The binder, an antibody Fv, covers a surface of strands and loops, edged by a helix, on a NERD domain-containing protein from Paenibacillaceae. Structures and outcomes alike are computed, not measured: each substitution's effect is inferred from how a predictive model rates the interface.

Target sequence: MERLADWLKRELKLDTVRFVERQTHGHLLRGNVQGRDIDLLVISSGHVWVKHPAARSWSTTGIYVPERVGF

Starting design: VH: EVQLVESGGGLVQPGGSLRLSCAASGFTISDYDMHWVRQATGKGLEWVSGIIINIFTRYPDSVKGRFTISRENAKNSLYLQMNSLRAGDTAVYYCARARYDENGLAEYMDVWGQGTTVTVSS VL: DIQMTQSPSTLSASVGDRVTITCRASQSILDFLAWYQQKPGKAPKLLIYKASILQSGVPSRFSGSGSGTEFTLTISSLQPDDFATYYCKQLGSGFTFGQGTKVEIK

The two are predicted to dock like this:
């Protein structure tokens, strides 16, 4: 999980990223950028979704995690 | 009624700049992901920018470094600043609103404007 | 980036025909695919999202299927209003559209 969090931090230019938990559809992480918290979801295909923590719906980033990262 | 209206298109010389505007009505622009998509005459659709969760700006390599997407929430408007324009940027430019999937994992462009035409020519 | 390839590029058909359009992704996009319809001089219109779910107001003669790398849009009985260009779009890297399939009157 640290490799995934580090990769997401660099790719999305986040200040921090931490793993939260595994969910049914993928891995949930929490990031922060300029004082704003965001949720990140990485599903089994590597596709990365984001939302504000209070939001009900996810938005795609259009980013896939490379297989070399391993998650 | 939900509506998007683009403006600011026109004729510009290569190397020039142009700023497109997209005015939204019937919904609050900051609640949605917003995109710009262009179409050259007789060609397909090409995505050229997006602003995601009011935080991430995204661009394809073809326009990265030349185009800048922004929004002004007080005016309920989306903008595309286009610099260093080339003949290949000649197109109709649409703004589009993305909607949420019912389970929150998909984003589809459900509302489009009628487009504004940009012509880059000597 | 994920490449989207549509086939055919142009399709000639008659009213009442069953029409099938194919979209292929260069790598798996699960079911994250949409279909759009566009008529000349008009903005695109969303038809189908998540590969198979009809957008509200879209006639039931339209259907979508597929997952992974292969997707189809089917018009069960072509109507005069359906002569248009159809695009697939994926939600992967670059938000790529297919090149389009023009459906023309035979």
């Amino acid at each position: 999980m640290e490799r995934l969090a580090d990769w997401l931090k660099r790719e999305l230019k986040l200040d921090t990223v931490r793993f939260v938990e595994r969910q049914t559809h993928g891995h949930l992480l929490r990031g922060n950028v300029q004082g704003r918290d965001i949720d990140l979801l990485v599903i089994s295909s590597g596709h990365v979704w984001v939302k504000h923590p209070a939001a009900r719906s996810w938005s795609t980033t259009g980013i896939y995690v490379p297989e070399r990262v391993g998650f | 009624e939900v509506q998007l209206v683009e403006s600011g298109g026109g004729l510009v010389q290569p190397g020039g700049s142009l700023r497109l505007s997209c005015a939204a009505s019937g919904f609050t622009i900051s609640d949605y992901d917003m995109h710009w998509v262009r179409q050259a005459t007789g060609k397909g659709l090409e995505w050229v920018s997006g602003i995601i969760i009011n935080i991430f700006t995204r661009y394809p390599d073809s326009v990265k470094g030349r185009f800048t997407i922004s929004r002004e929430n007080a005016k309920n408007s989306l903008y595309l600043q286009m610099n260093s324009l080339r003949a290949g940027d000649t197109a109709v430019y649409y703004c589009a609103r993305a909607r949420y999937d019912e389970n929150g994992l998909a984003e589809y462009m459900d509302v489009w404007g009628q487009g504004t035409t940009v012509t880059v020519s000597s | 980036d994920i490449q989207m390839t549509q086939s055919p590029s142009t399709l000639s058909a008659s009213v009442g025909d069953r029409v099938t359009i194919t979209c292929r992704a260069s790598q798996s996009i699960l079911d994250f695919l949409a279909w759009y319809q566009q008529k000349p001089g008009k903005a695109p219109k969303l038809l189908i999202y998540k590969a198979s779910i009809l957008q509200s107001g879209v006639p039931s003669r339209f259907s979508g299927s597929g997952s992974g790398t292969e997707f189809t849009l089917t018009i069960s009985s072509l109507q005069p209003d359906d002569f248009a260009t159809y695009y697939c779009k994926q939600l992967g890297s670059g938000f790529t559209f297919g090149q389009g399939t023009k459906v023309e009157i035979k």

Numbering runs sequentially along each chain. Each variant is built on and compared with the working design, the best so far.

## Variant 1

What follows from tyrosine in place of heavy-chain Phe56, leucine in place of heavy-chain Arg58 and tyrosine in place of light-chain Gly94?

Result: A large predicted loss, with no reliable placement of the binder. Phe56 had nestled against target Leu12, Leu14, Ile38 and Val50, a nonpolar patch that may reject a hydroxyl. Leucine cannot reproduce Arg58's hydrogen bond to the target Thr61 backbone, and tyrosine may not fit where Gly94 skirted target Gly62.

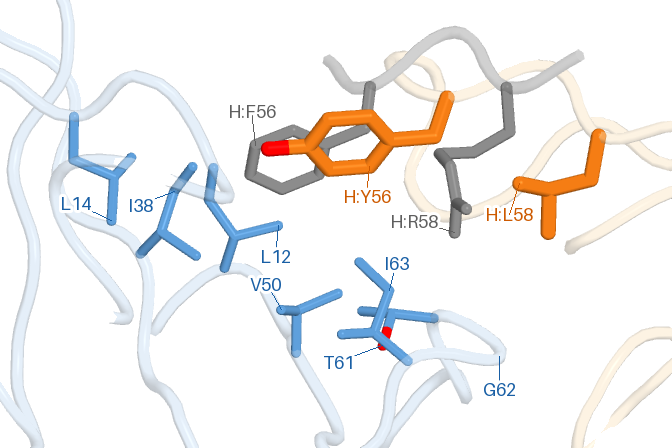
Tyrosine in place of heavy-chain Phe56 and leucine in place of Arg58 near target Leu12, Val50 and Thr61, with old side chains gray, new ones orange and target residues blue. These views use one predicted model apiece and draw its polar contacts as dashes; the text goes by what most predictions agree on, which may be fewer bonds.

## Variant 2

How do proline in place of heavy-chain Glu102 and aspartate in place of light-chain Leu30 fare?

Result: Predicted affinity is higher, and both are kept. Leu30 rested against target Ser45; aspartate hydrogen-bonds to it, plausibly a better match for a hydroxyl. Position 102 makes no lasting contact either way, and heavy-chain Gly104 loses its backbone bond to target Trp58.

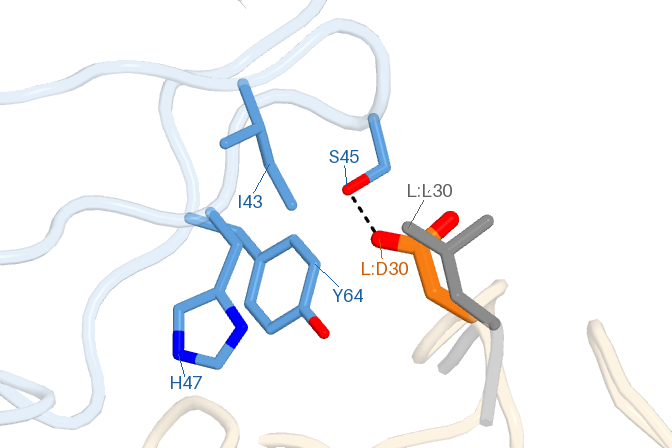
Aspartate in place of light-chain Leu30, near target Ser45 and Tyr64.

## Variant 3

What about valine in place of heavy-chain Ile52 and leucine in place of heavy-chain Ile53?

Result: The variant is predicted to bind far worse. Position 52 stays at the contact's fringe. Leu53 touches more target residues but loses Ile53's backbone hydrogen bond to target His52, and heavy-chain Ile55 also leaves that histidine. Side-chain shape may help position this loop.

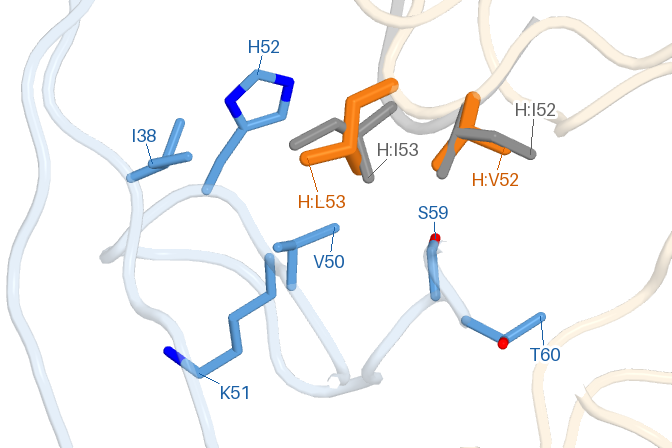
Valine and leucine in place of heavy-chain Ile52 and Ile53, near target Val50, Lys51 and His52.

## Variant 4

What happens with glutamate in place of heavy-chain Ile55 and glutamine in place of heavy-chain Arg58?

Result: Predicted affinity is much lower, and the binder's position becomes uncertain. Ile55 had lain against target Arg36 and His52; glutamate offers a complementary charge but less nonpolar surface. Glutamine may be too short for Arg58's bond to target Thr61.

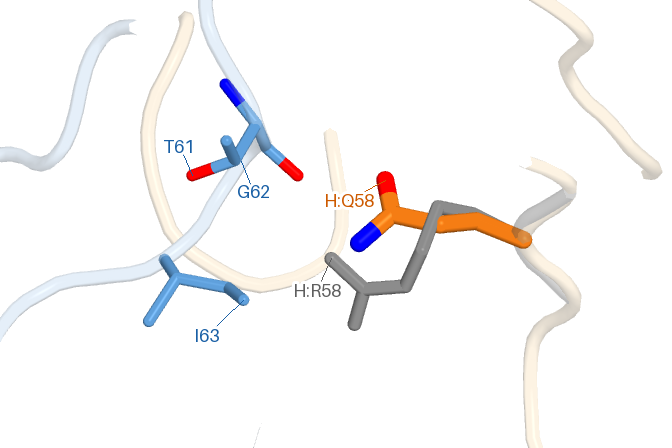
Glutamine in place of heavy-chain Arg58, laid onto the earlier design's pose near target Thr61 and Ile63.

## Variant 5

How does the design respond to alanine in place of heavy-chain Ile53 and asparagine in place of heavy-chain Leu105?

Result: A large predicted loss, without a dependable model of the complex. Ile53 had covered target Val50 and Lys51, and Leu105 target Leu41, Trp49 and Trp58. Both substitutions probably sacrifice hydrophobic packing.

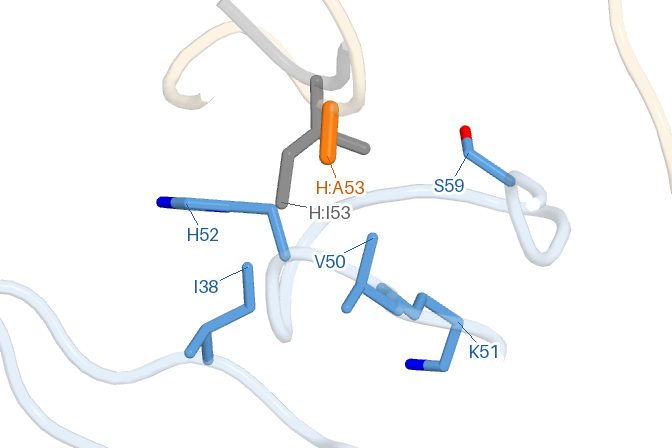
Alanine in place of heavy-chain Ile53, near target Val50 and Lys51.

## Variant 6

What comes of valine in place of light-chain Ile29 and histidine in place of light-chain Ser93?

Result: This variant is predicted to bind better and becomes the working design. Position 29 still only grazes target Tyr64. Ser93's backbone bond to target Gly62 gives way to histidine lying against Tyr64, which light-chain Ile2 no longer touches. Ring-to-ring contact may explain the gain.

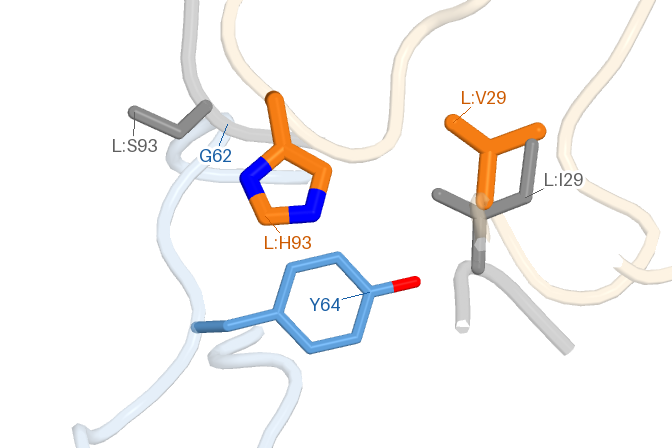
Valine and histidine in place of light-chain Ile29 and Ser93, near target Gly62 and Tyr64.

## Variant 7

What is the effect of threonine in place of heavy-chain Ile55, methionine in place of heavy-chain Tyr100 and asparagine in place of light-chain Asp30?

Result: Predicted affinity is lower. Threonine largely gives up Ile55's packing on target Val33, Arg36 and His52, while Asn30 loses aspartate's hydrogen bonds to target Ser45 and Tyr64. Either could matter. Met100 keeps the contact with target Ser57.

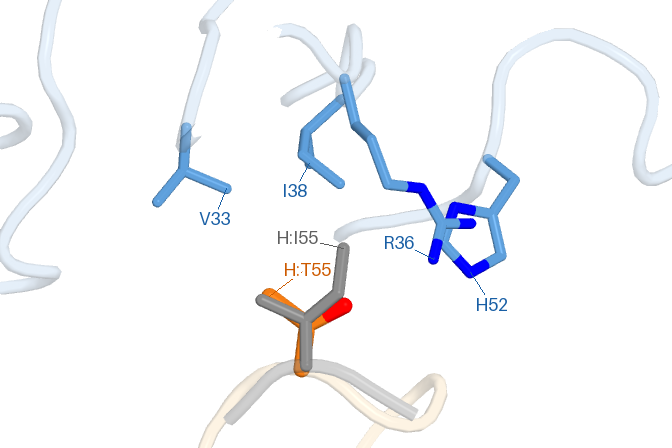
Threonine in place of heavy-chain Ile55, near target Val33, Arg36 and His52.

## Variant 8

How do valine in place of heavy-chain Ile52 and leucine in place of light-chain Phe95 perform?

Result: The pair is predicted to bind much worse. Val52 remains peripheral, while leucine hardly reaches target Thr60, where Phe95 sat. Light-chain Leu91 also loses its packing on Thr60, and light-chain Gly94 its backbone bond to target Gly62, so the ring may brace this loop.

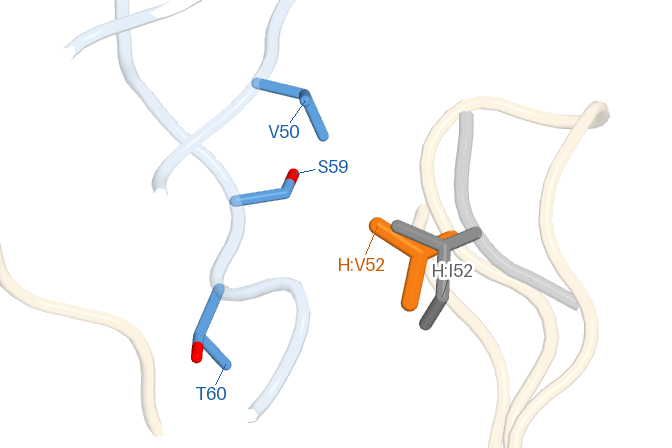
Valine in place of heavy-chain Ile52, near target Val50, Ser59 and Thr60.

## Variant 9

What do tryptophan in place of heavy-chain Ile53 and methionine in place of light-chain Gly92 do?

Result: Predicted affinity falls sharply, and no trustworthy arrangement emerges. Both add bulk, perhaps too much: Ile53 already met target Val50 and Lys51, and Gly92 lay just off target His47 and Gly62 through Tyr64.

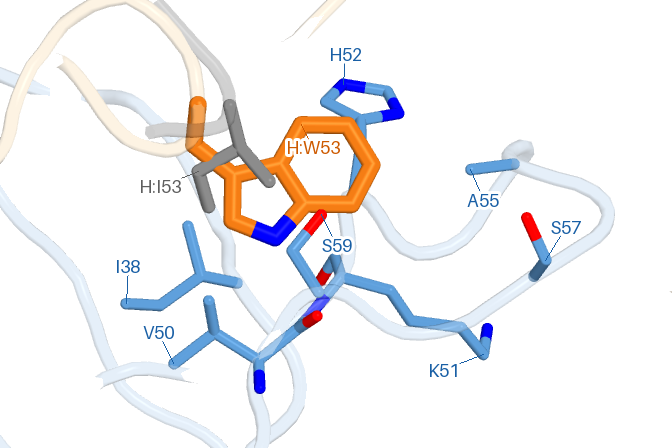
Tryptophan in place of heavy-chain Ile53, near target Val50, Lys51 and His52.

## Variant 10

What about leucine in place of heavy-chain Ile52 and threonine in place of light-chain Gly92?

Result: A large predicted loss. Both positions gain packing, Leu52 on target Thr61 and Thr92 on target His47, while light-chain Phe32 loses His47. These contacts do not readily explain so steep a drop.

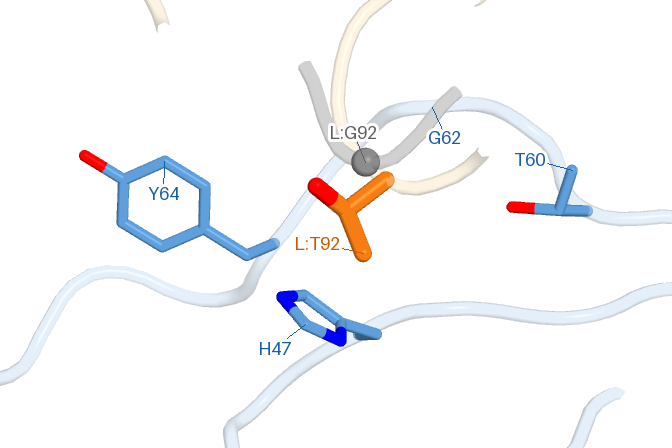
Threonine in place of light-chain Gly92, near target His47 and Gly62.

## Variant 11

What follows from serine in place of heavy-chain Arg58 and phenylalanine in place of light-chain His93?

Result: Predicted affinity is far lower. Phenylalanine still meets target Tyr64, but serine loses arginine's bond to target Thr61 and its packing on target Ile63, making it the likelier cause. Light-chain Phe32 and Leu91 also lose contacts with target His47.

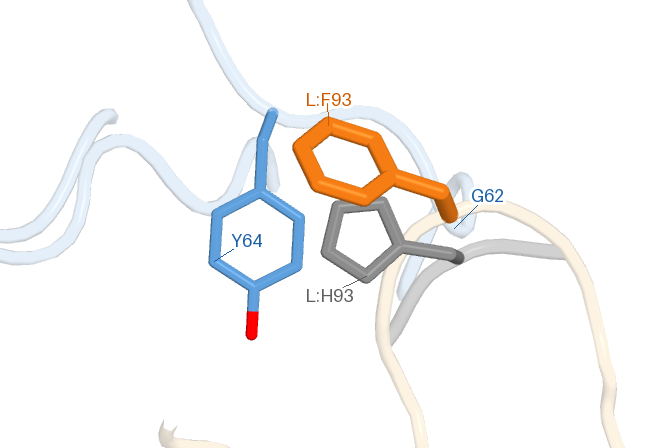
Phenylalanine in place of light-chain His93, near target Gly62 and Tyr64.

## Variant 12

How do tyrosine in place of heavy-chain Phe56 and arginine in place of light-chain Gly92 fare?

Result: The variant is predicted to bind far worse and cannot be placed with confidence. The hydroxyl may disturb Phe56's nonpolar patch, or arginine may crowd the space beside target His47. As in variant 1, tyrosine's own share is unresolved.

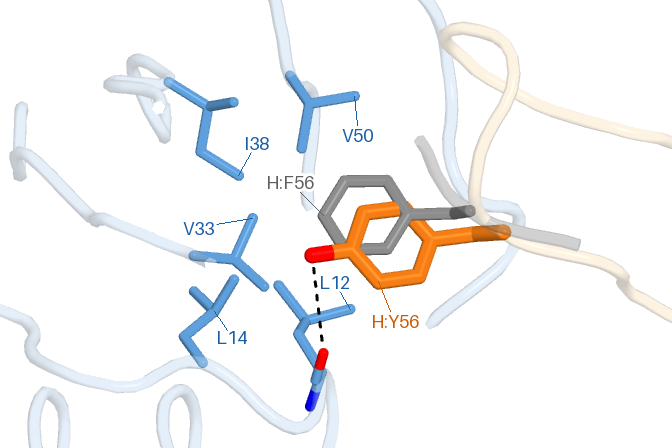
Tyrosine in place of heavy-chain Phe56, near target Leu12, Leu14, Ile38 and Val50.

## Variant 13

What happens with valine in place of heavy-chain Ile53 and arginine in place of heavy-chain Ile55?

Result: A large predicted loss. Valine keeps target Val50 but loses Lys51 and the backbone bond to His52. Arg55 retains target Val33 and bonds to the target Lys13 backbone, yet leaves Arg36 and His52. The new bond apparently cannot compensate.

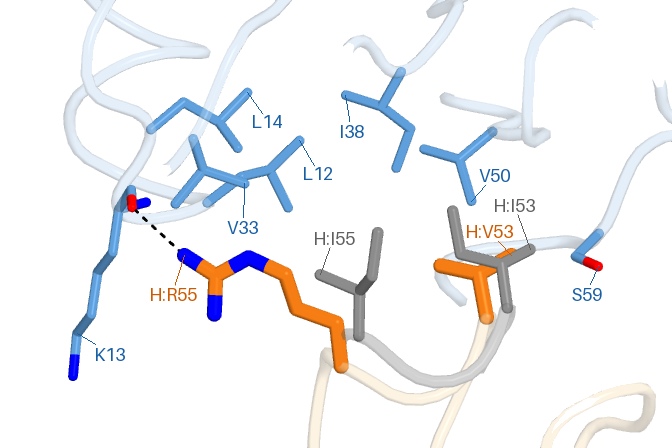
Valine and arginine in place of heavy-chain Ile53 and Ile55, near target Lys13, Val33 and Val50.

## Variant 14

What comes of tyrosine in place of heavy-chain Asn103 and serine in place of light-chain Leu91?

Result: A predicted gain, and both are carried forward. Position 103 stays clear of the target. Serine keeps the backbone bond to target Thr60 but drops leucine's packing there and its bond to target His47. Heavy-chain Tyr100 shifts from target Ser57 to Trp58 and Ser59, while heavy-chain Arg58 leaves target Ile63. The contacts give no clear explanation.

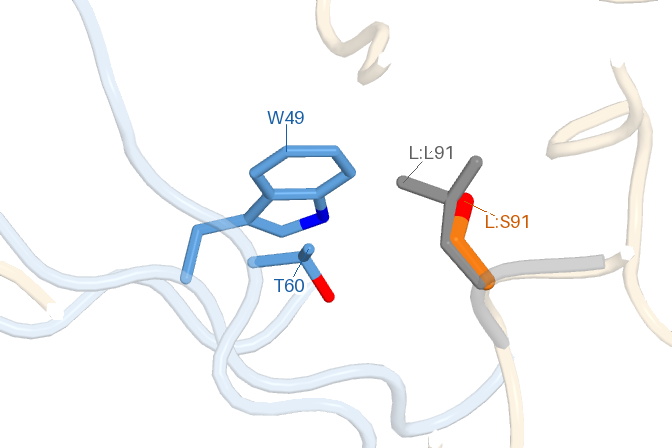
Serine in place of light-chain Leu91, near target Trp49 and Thr60.

## Variant 15

What is the effect of valine in place of heavy-chain Ala98 and lysine in place of both heavy-chain Tyr100 and Gly104?

Result: The variant is predicted to bind better, and all three are kept. Tyr100 lay against target Trp49 and Trp58 through Thr60; lysine runs along Ser57 and Ser59, hydrogen-bonding to the latter. Heavy-chain Asp101 gains a backbone bond to target Ser57, and heavy-chain Arg58 regains target Ile63. Positions 98 and 104 make no lasting contact. The added polar bonds may suit this serine-rich loop.

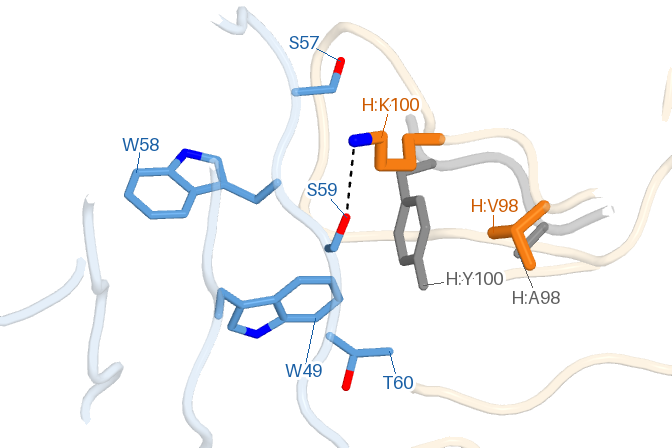
Valine and lysine in place of heavy-chain Ala98 and Tyr100, near target Trp49, Ser57 and Ser59.

## What the target wants

The best design is variant 15, which also carries the substitutions of variants 2, 6 and 14. It is predicted to bind far better than the start, with a confidently modelled interface.

Final design: VH: EVQLVESGGGLVQPGGSLRLSCAASGFTISDYDMHWVRQATGKGLEWVSGIIINIFTRYPDSVKGRFTISRENAKNSLYLQMNSLRAGDTAVYYCARVRKDPYKLAEYMDVWGQGTTVTVSS VL: DIQMTQSPSTLSASVGDRVTITCRASQSVDDFLAWYQQKPGKAPKLLIYKASILQSGVPSRFSGSGSGTEFTLTISSLQPDDFATYYCKQSGHGFTFGQGTKVEIK

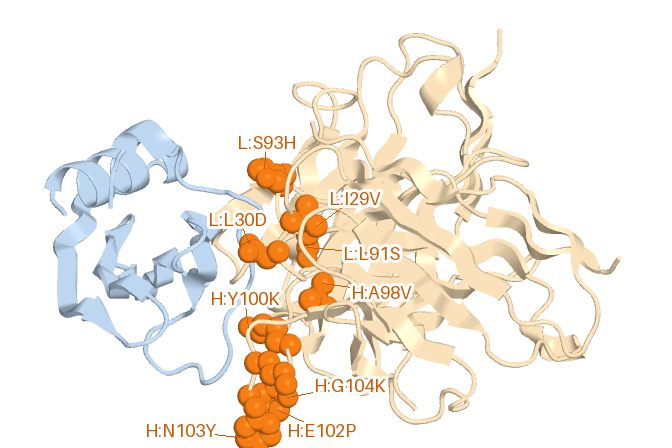
The final complex, with the target pale blue, the binder pale orange and side chains that differ from the start as orange spheres.

Because substitutions always came in groups, each position's preference is an inference. The predictions favor a hydrophobic heavy-chain core: Ile53, Ile55 and Phe56 over target Leu12, Leu14, Val33, Ile38 and Val50, and Leu105 against target Leu41, Trp49 and Trp58.

Along the target's loops they favor hydrogen-bonding partners: heavy-chain Asp33 and Lys100 for Ser59, heavy-chain Arg58 and Glu107 for the Thr61 and Thr60 backbones, and light-chain Asp30 for Ser45 and Tyr64. Light-chain rings complete the interface, with Phe32 on target Ile43 and Trp49, His93 on Tyr64 and Phe95 on Thr60.

The predictions argue against resizing or adding polarity to the hydrophobic core, replacing even its lightly touching neighbor, heavy-chain Ile52, or shortening heavy-chain Arg58. They also favor keeping glycine at light-chain positions 92 and 94, where the final design's backbone bonds directly to the target's.